The target is a SnoaL-like domain-containing protein from Rhizobiaceae.

Target sequence: MSHISGSSTPSPRDVADLYLARVGAFWGAPEDPKKSAAIADLFADDVDWHVAGDPALVPWAGRRRTRDTVCAFFPVLAQGVEPRRYEVKRILADDTMAVIVGDLTSAIRSTGKLVESPFAIEFTVLDGKITHYQLHEDSYAVALAASVR

Starting minibinder: SAEDLFDELERLALELLREYRRQRSRSSDSDDEDFLRKILIALADYPDDDDELDALERLVRRIANSSRNRAIRRIARRFRRALRRYRRARRQQ

This is the structural model for those sequences.
């Protein structure tokens, strides 16, 4: 009888911890394509990704459906914002999902305006890969800060 | 391979973090969790110089020698062995 205790397949909580670590490393060197690729490797080939907002005003916003387009999100985000504070308050998880809850402050590079927002990121994880990703944040504050007015 | 050994380091870092979280109700030692998270971030940077790898070794050696939790000490010792194998494998590339 062979018994594997689940240590070879990351749980939803493990995936959340890896996501946060790889995003942290990405911000240390956002020009290095290996950093965004490492984040994208946590995602399935087909994924339901959403960050709310109008892409004409907030270029990183919108839906993405593939690992490659998820990978492309991170350089677009780095061109648009400078992170100032990113505080994780809690990670909640069950057998299929994880939610990261926290608060952030970012500067919009084009306007110099700050966004202060709570956030929650929900992940659905199947076979150790993210198949659904939803960022919940104050998208009105983001759009307002991205506006020159 | 070096890539396989790196994956093992990442899995062991996650195992340390999980075991520490299991213990949290008994301890108010938040500094250990912060250090464990920093191991995971350091691994996500794909460390390849001796100073970075020496710093990881020192941190995990402290955990292996001083944690009161036998399971945490065991995982930390496994991490240290995997790190030595990883460093040797990198030199052969």
């Amino acid at each position: 009888m062979s018994h594997i205790s689940g240590s070879s397949t990351p749980s939803p909580r493990d995936v959340a911890d890896l996501y946060l670590a790889r995003v942290g490393a990405f911000w240390g060197a956002p020009e290095d394509p290996k950093k965004s690729a490492a984040i994208a490797d946590l995602f399935a080939d087909d994924v339901d990704w959403h960050v709310a907002g109008d892409p004409a005003l907030v270029p990183w916003a919108g839906r993405r459906r593939t690992r490659d387009t998820v990978c492309a999100f991170f350089p677009v985000l780095a061109q648009g914002v400078e992170p100032r504070r990113y505080e994780v308050k809690r990670i909640l998880a069950d057998d299929t999902m994880a939610v990261i809850v926290g608060d952030l402050t970012s500067a919009i590079r084009s306007t110099g305006k700050l966004v202060e927002s709570p956030f929650a990121i929900e992940f659905t994880v199947l076979d150790g890969k993210i198949t659904h990703y939803q960022l919940h944040e104050d998208s009105y504050a983001v759009a307002l800060a991205a506006s020159v007015r | 391979s070096a890539e396989d050994l790196f994956d093992e380091l990442e899995r062991l870092a996650l195992e340390l973090l999980r075991e520490y979280r299991r213990q949290r109700s008994r301890s108010s030692d938040s500094d250990d969790e912060d250090f464990l998270r920093k191991i995971l971030i350091a691994l996500a940077d794909y460390p390849d110089d001796d100073d970075e790898l020496d710093a990881l070794e020192r941190l995990v050696r402290r955990i292996a020698n001083s944690s009161r939790n036998r399971a945490i000490r065991r995982i930390a010792r496994r991490f240290r062995r995997a790190l030595r194998r990883y460093r040797r494998a990198r030199r052969q590339q």

All structures and binding effects here are computed, and none has been tested experimentally.

Round 1 tries E10D+L17Y+A44Q, and predicted affinity falls sharply. In the starting binder, first-helix E10 touches target L18 and forms a salt bridge with R22, L17 meets target D17, and second-helix A44 rests against target A21 and R22. The variant cannot be placed reliably. Aspartate may be too short, or tyrosine and glutamine too bulky. The starting design stays.

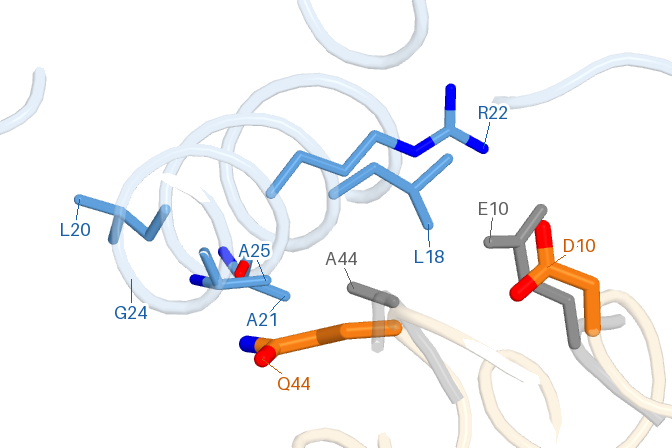
A44Q and E10D laid onto the earlier pose near target L18, A21 and R22, with old side chains gray, new ones orange and target residues blue. Each close-up shows one of several predicted models, with close polar atoms joined by dashes; the text follows the consensus of the predictions, so the two can differ.

Round 2, L17M+I41K, brings a predicted gain. Methionine keeps the contact with target D17, while second-helix position 41 shifts from target A21 to G24. Binder E33 gains a salt bridge to target R13, and binder D45 loses its bridge to K35. The flexible side chains may settle more easily, though neither is tested alone. This becomes the best design so far.

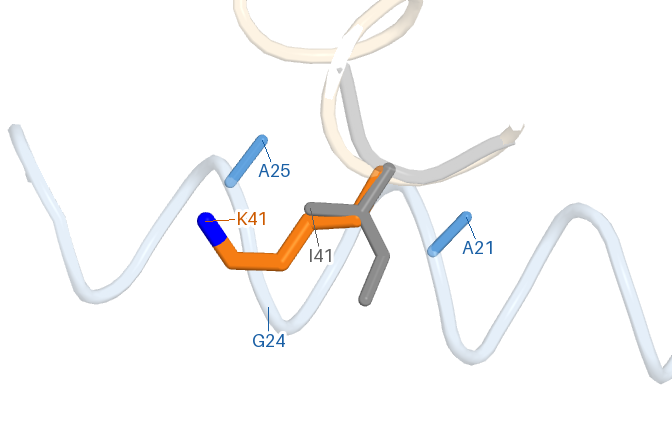
I41K beside target A21, G24 and A25.

With R11I+L40I+Y46P in round 3, the binder is much less likely to bind, by the model, and has no dependable placement. Binder R11 had grazed target S2 and H3, L40 had contacted D17, and loop residue Y46 had brushed K34 and A38. Isoleucine's branching may fit poorly at 40, or proline may distort the loop. All are dropped.

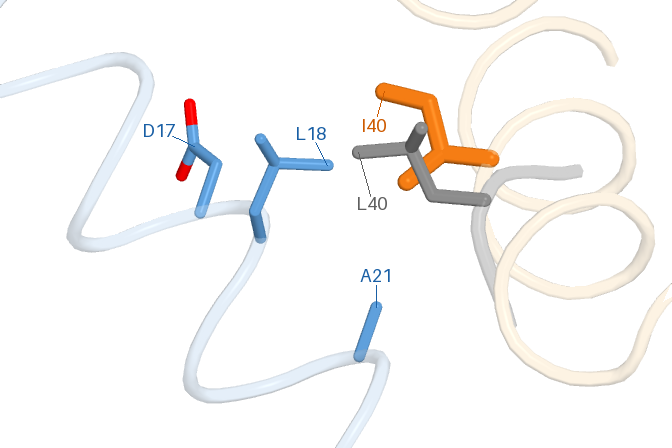
L40I near target D17, L18 and A21.

Round 4 tests R21E+A44M, and the modelled interface deteriorates. Binder R21 sits near the like-charged target R13 but forms salt bridges with D14 and D17. Glutamate trades these for a bridge to R13, while binder E33 loses its own. Methionine at 44 adds contact with target L18. Pairing with the aspartates may matter more than relieving the repulsion, and neither replacement is kept.

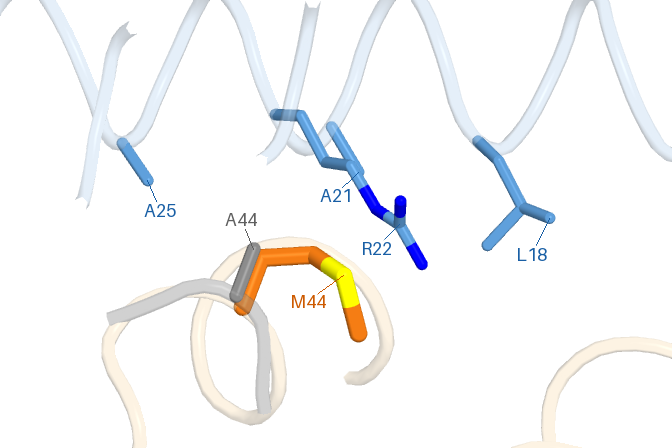
A44M among target L18, A21, R22 and A25.

D7L+L14F, in round 5, gives a large predicted loss. In the first helix, D7 had touched target S2, and L14 had lain against D14 and L18. The variant finds no convincing position, perhaps because a rigid ring cannot fit where leucine did. It is discarded.

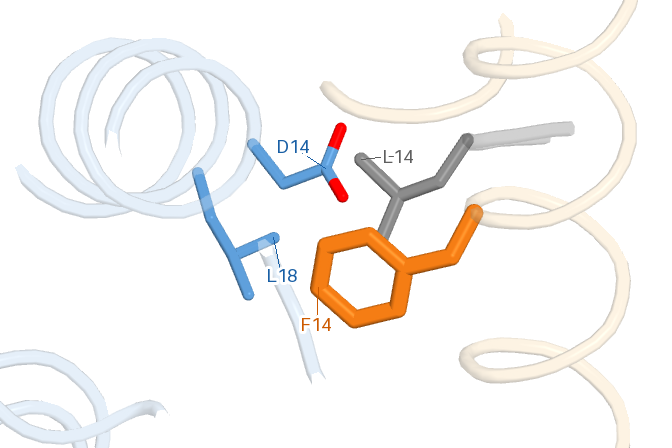
L14F next to target D14 and L18.

Round 6 makes L14I+E33V, which is predicted to diminish binding greatly. Isoleucine still meets target D14 and L18, but valine at 33 cannot keep the salt bridge to R13. Binder D7 and L40 also lose contacts, although binder R18 gains a hydrogen bond to the backbone of target S7. The lost bridge or isoleucine's different shape could be responsible, and both replacements are dropped.

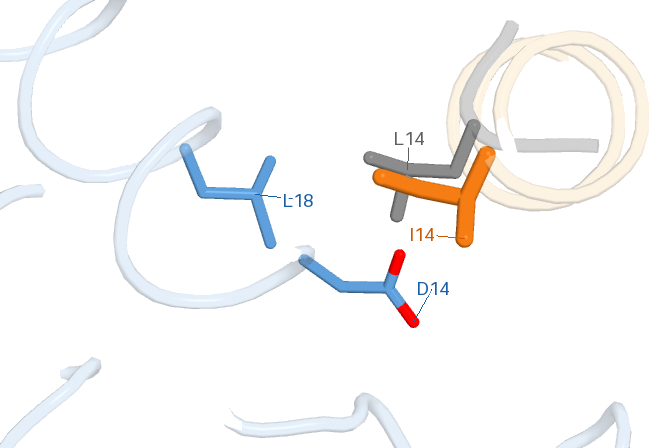
L14I against target D14 and L18.

In round 7, R21H+L40D+A44V, predicted affinity falls steeply, and the binder's placement becomes uncertain. Histidine is a poor substitute for arginine's pairing with target D14 and D17. Aspartate at 40 would bring a negative charge near D17, and valine may crowd target A21. None carries forward.

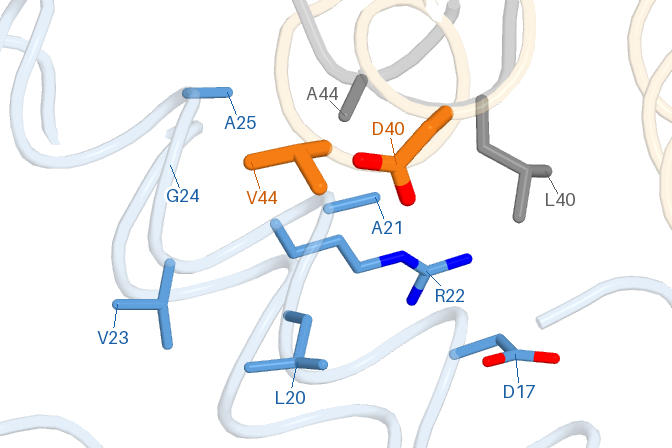
A44V and L40D laid onto the earlier pose near target D17, A21 and R22.

Round 8 introduces R11N+D45N, and the modelled interface improves. Position 11 gives up its faint contact with target S2 and H3. At the end of the second helix, N45 touches target A25 as aspartate did, and a neutral amide may suit that nonpolar neighbor better. The salt bridge from binder E33 to target R13 disappears, so it seems dispensable. Both replacements join the best design so far.

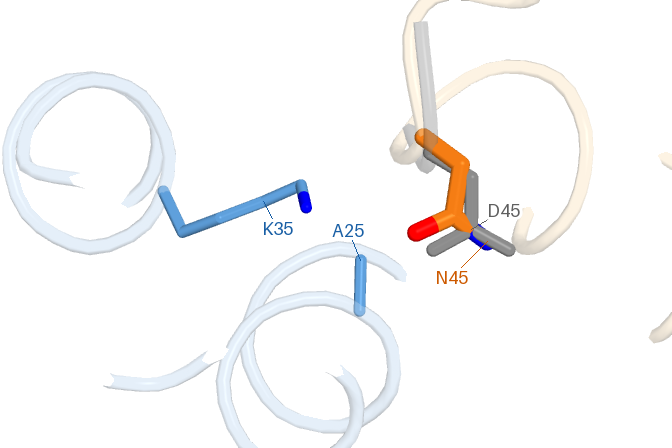
D45N near target A25 and K35.

K41Q+A44T in round 9 produces a predicted loss. Glutamine touches target A21 and A25 as well as G24, but threonine leaves alanine's place against A21 and R22 for A25. Binder Y46 also loses target A38. This suggests that a larger residue at 44 shifts the helix unfavorably, and the pair is set aside.

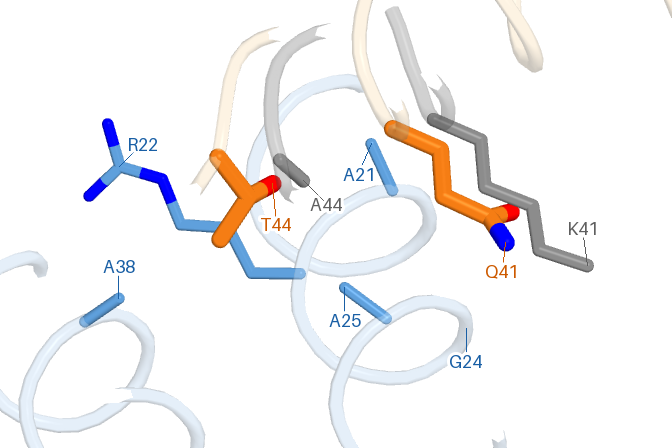
A44T and K41Q near target A21, R22, G24 and A25.

For round 10, K41E+Y46W, the model makes binding far less likely. Glutamate still reaches target G24, but tryptophan does not hold tyrosine's contact with A38, and binder A44 loses A21. The charge reversal or the larger ring may unseat this end of the helix. Neither is retained.

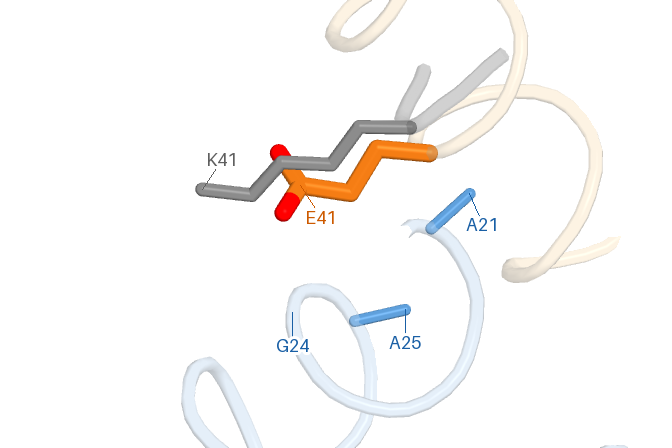
K41E beside target A21, G24 and A25.

Round 11, Q23N+D49S, is predicted to boost binding. Neither position, in the first helix and a loop respectively, contacts the target steadily before or after. Elsewhere, binder N45 gains contact with target K35, and binder R37 approaches the like-charged R13. The contacts do not clearly explain the result, but both replacements carry forward.

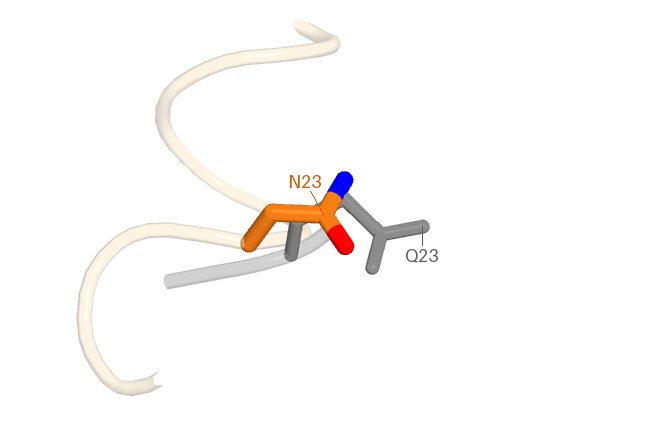
Q23N, with no target residue close enough to be drawn.

Predicted affinity rises with L36I+K41L+Q92R in round 12. Binder positions 36 and 92, in the second and fourth helices, remain without steady target contact. Leucine at 41 covers target A25 as well as G24, plausibly a good hydrophobic match for these small residues. Binder R37 also moves away from target R13, while L40 loosens from D17. The credit cannot be divided, and all three enter the best design so far.

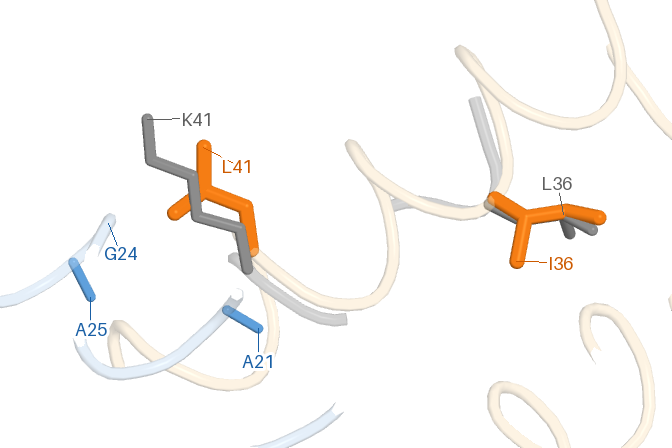
K41L and L36I, with target A21, G24 and A25.

Round 13 tries L40Y+A44S, for a heavy predicted loss and no reliable docking. Binder L40 had only skimmed target D17, L18 and A21, yet there may be no room for tyrosine. Serine adds a hydroxyl where alanine's methyl group met target A21 and R22. Both are rejected.

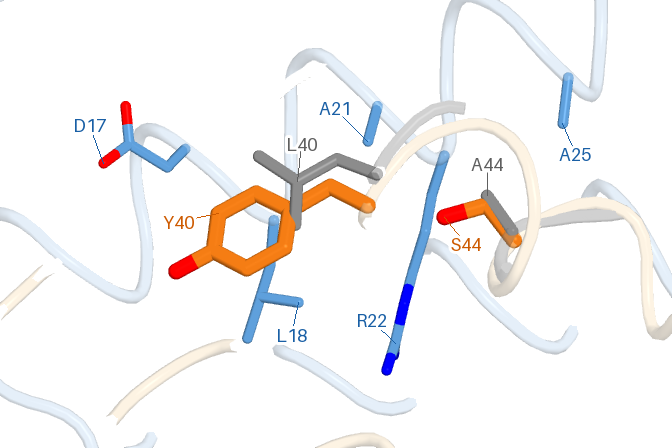
A44S and L40Y near target D17, L18, A21 and R22.

With D7H+M17R+A44Y in round 14, the modelled interface deteriorates severely, leaving no well-defined arrangement. Binder D7 and M17 had only lightly touched target H3 and D17, respectively. Tyrosine in alanine's close-fitting site is therefore the likeliest cause, though it is not isolated. The variant is dropped.

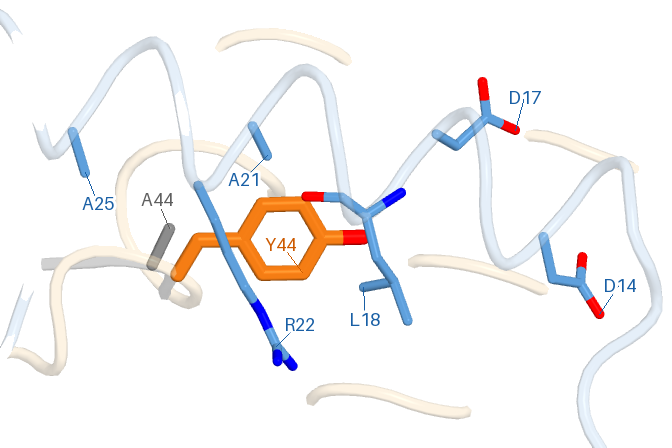
A44Y laid onto the earlier pose near target L18, A21, R22 and A25.

Round 15 tests D7S+R18H+R37Q, and predicted affinity falls. Binder R18 had formed a salt bridge with target D14, and R37 with D17, while D7 had grazed H3. None of the new residues holds a steady contact, and binder E10 slips off target L18. Losing the charge pairs probably explains the decline, and these replacements are not kept.

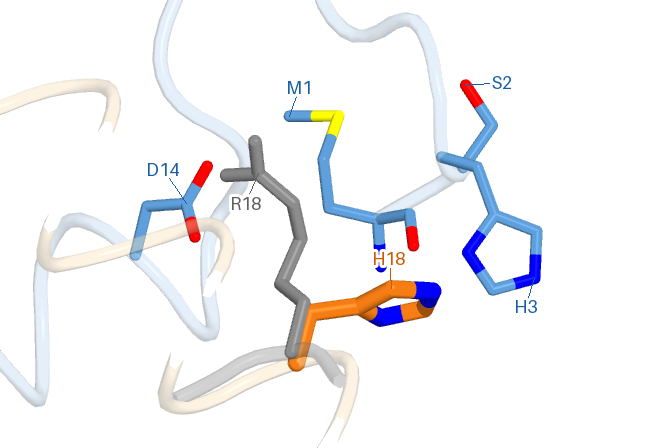
R18H near target S2, H3 and D14.

The best design overall comes from round 12. It carries R11N+L17M+Q23N+L36I+I41L+D45N+D49S+Q92R and shows a large predicted gain over the start, with a confidently modelled interface.

Final minibinder: SAEDLFDELENLALELMREYRRNRSRSSDSDDEDFIRKILLALANYPDSDDELDALERLVRRIANSSRNRAIRRIARRFRRALRRYRRARRRQ

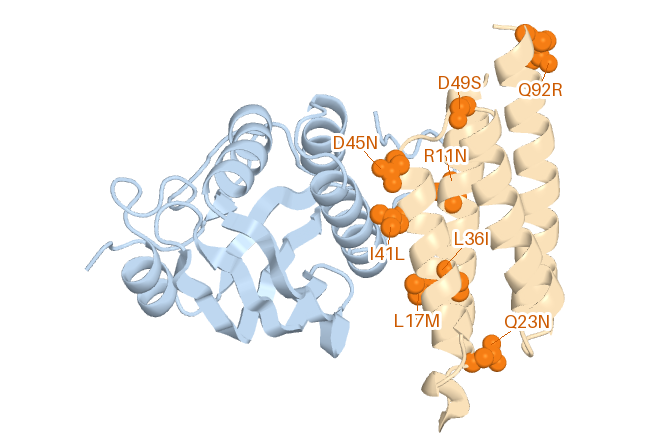
The final complex, with the target pale blue, the binder pale orange and side chains that differ from the start as orange spheres.

The predictions favor a binder that matches the changing chemistry along the target surface from D14 to A25. The acidic end wants arginines: binder R18 pairs with target D14, and R21 and R37 with D17. In the middle, binder L14 lies against target D14 and L18, while E10 touches L18 and pairs with R22.

Over the target's small residues, the model prefers compact or nonpolar partners: alanine at binder 44 against A21 and R22, and leucine at 41 over G24 and A25, where lysine is also tolerated. Binder N45 touches target A25 and hydrogen-bonds to K35, and Y46 rests on A38.

The predictions argue against anything larger than alanine at 44, removing the interface arginines, an acidic residue at 41, and replacing L14, L40 or Y46. Since every round combines replacements, these preferences are inferences, and the one for alanine at 44 has the most repeated support.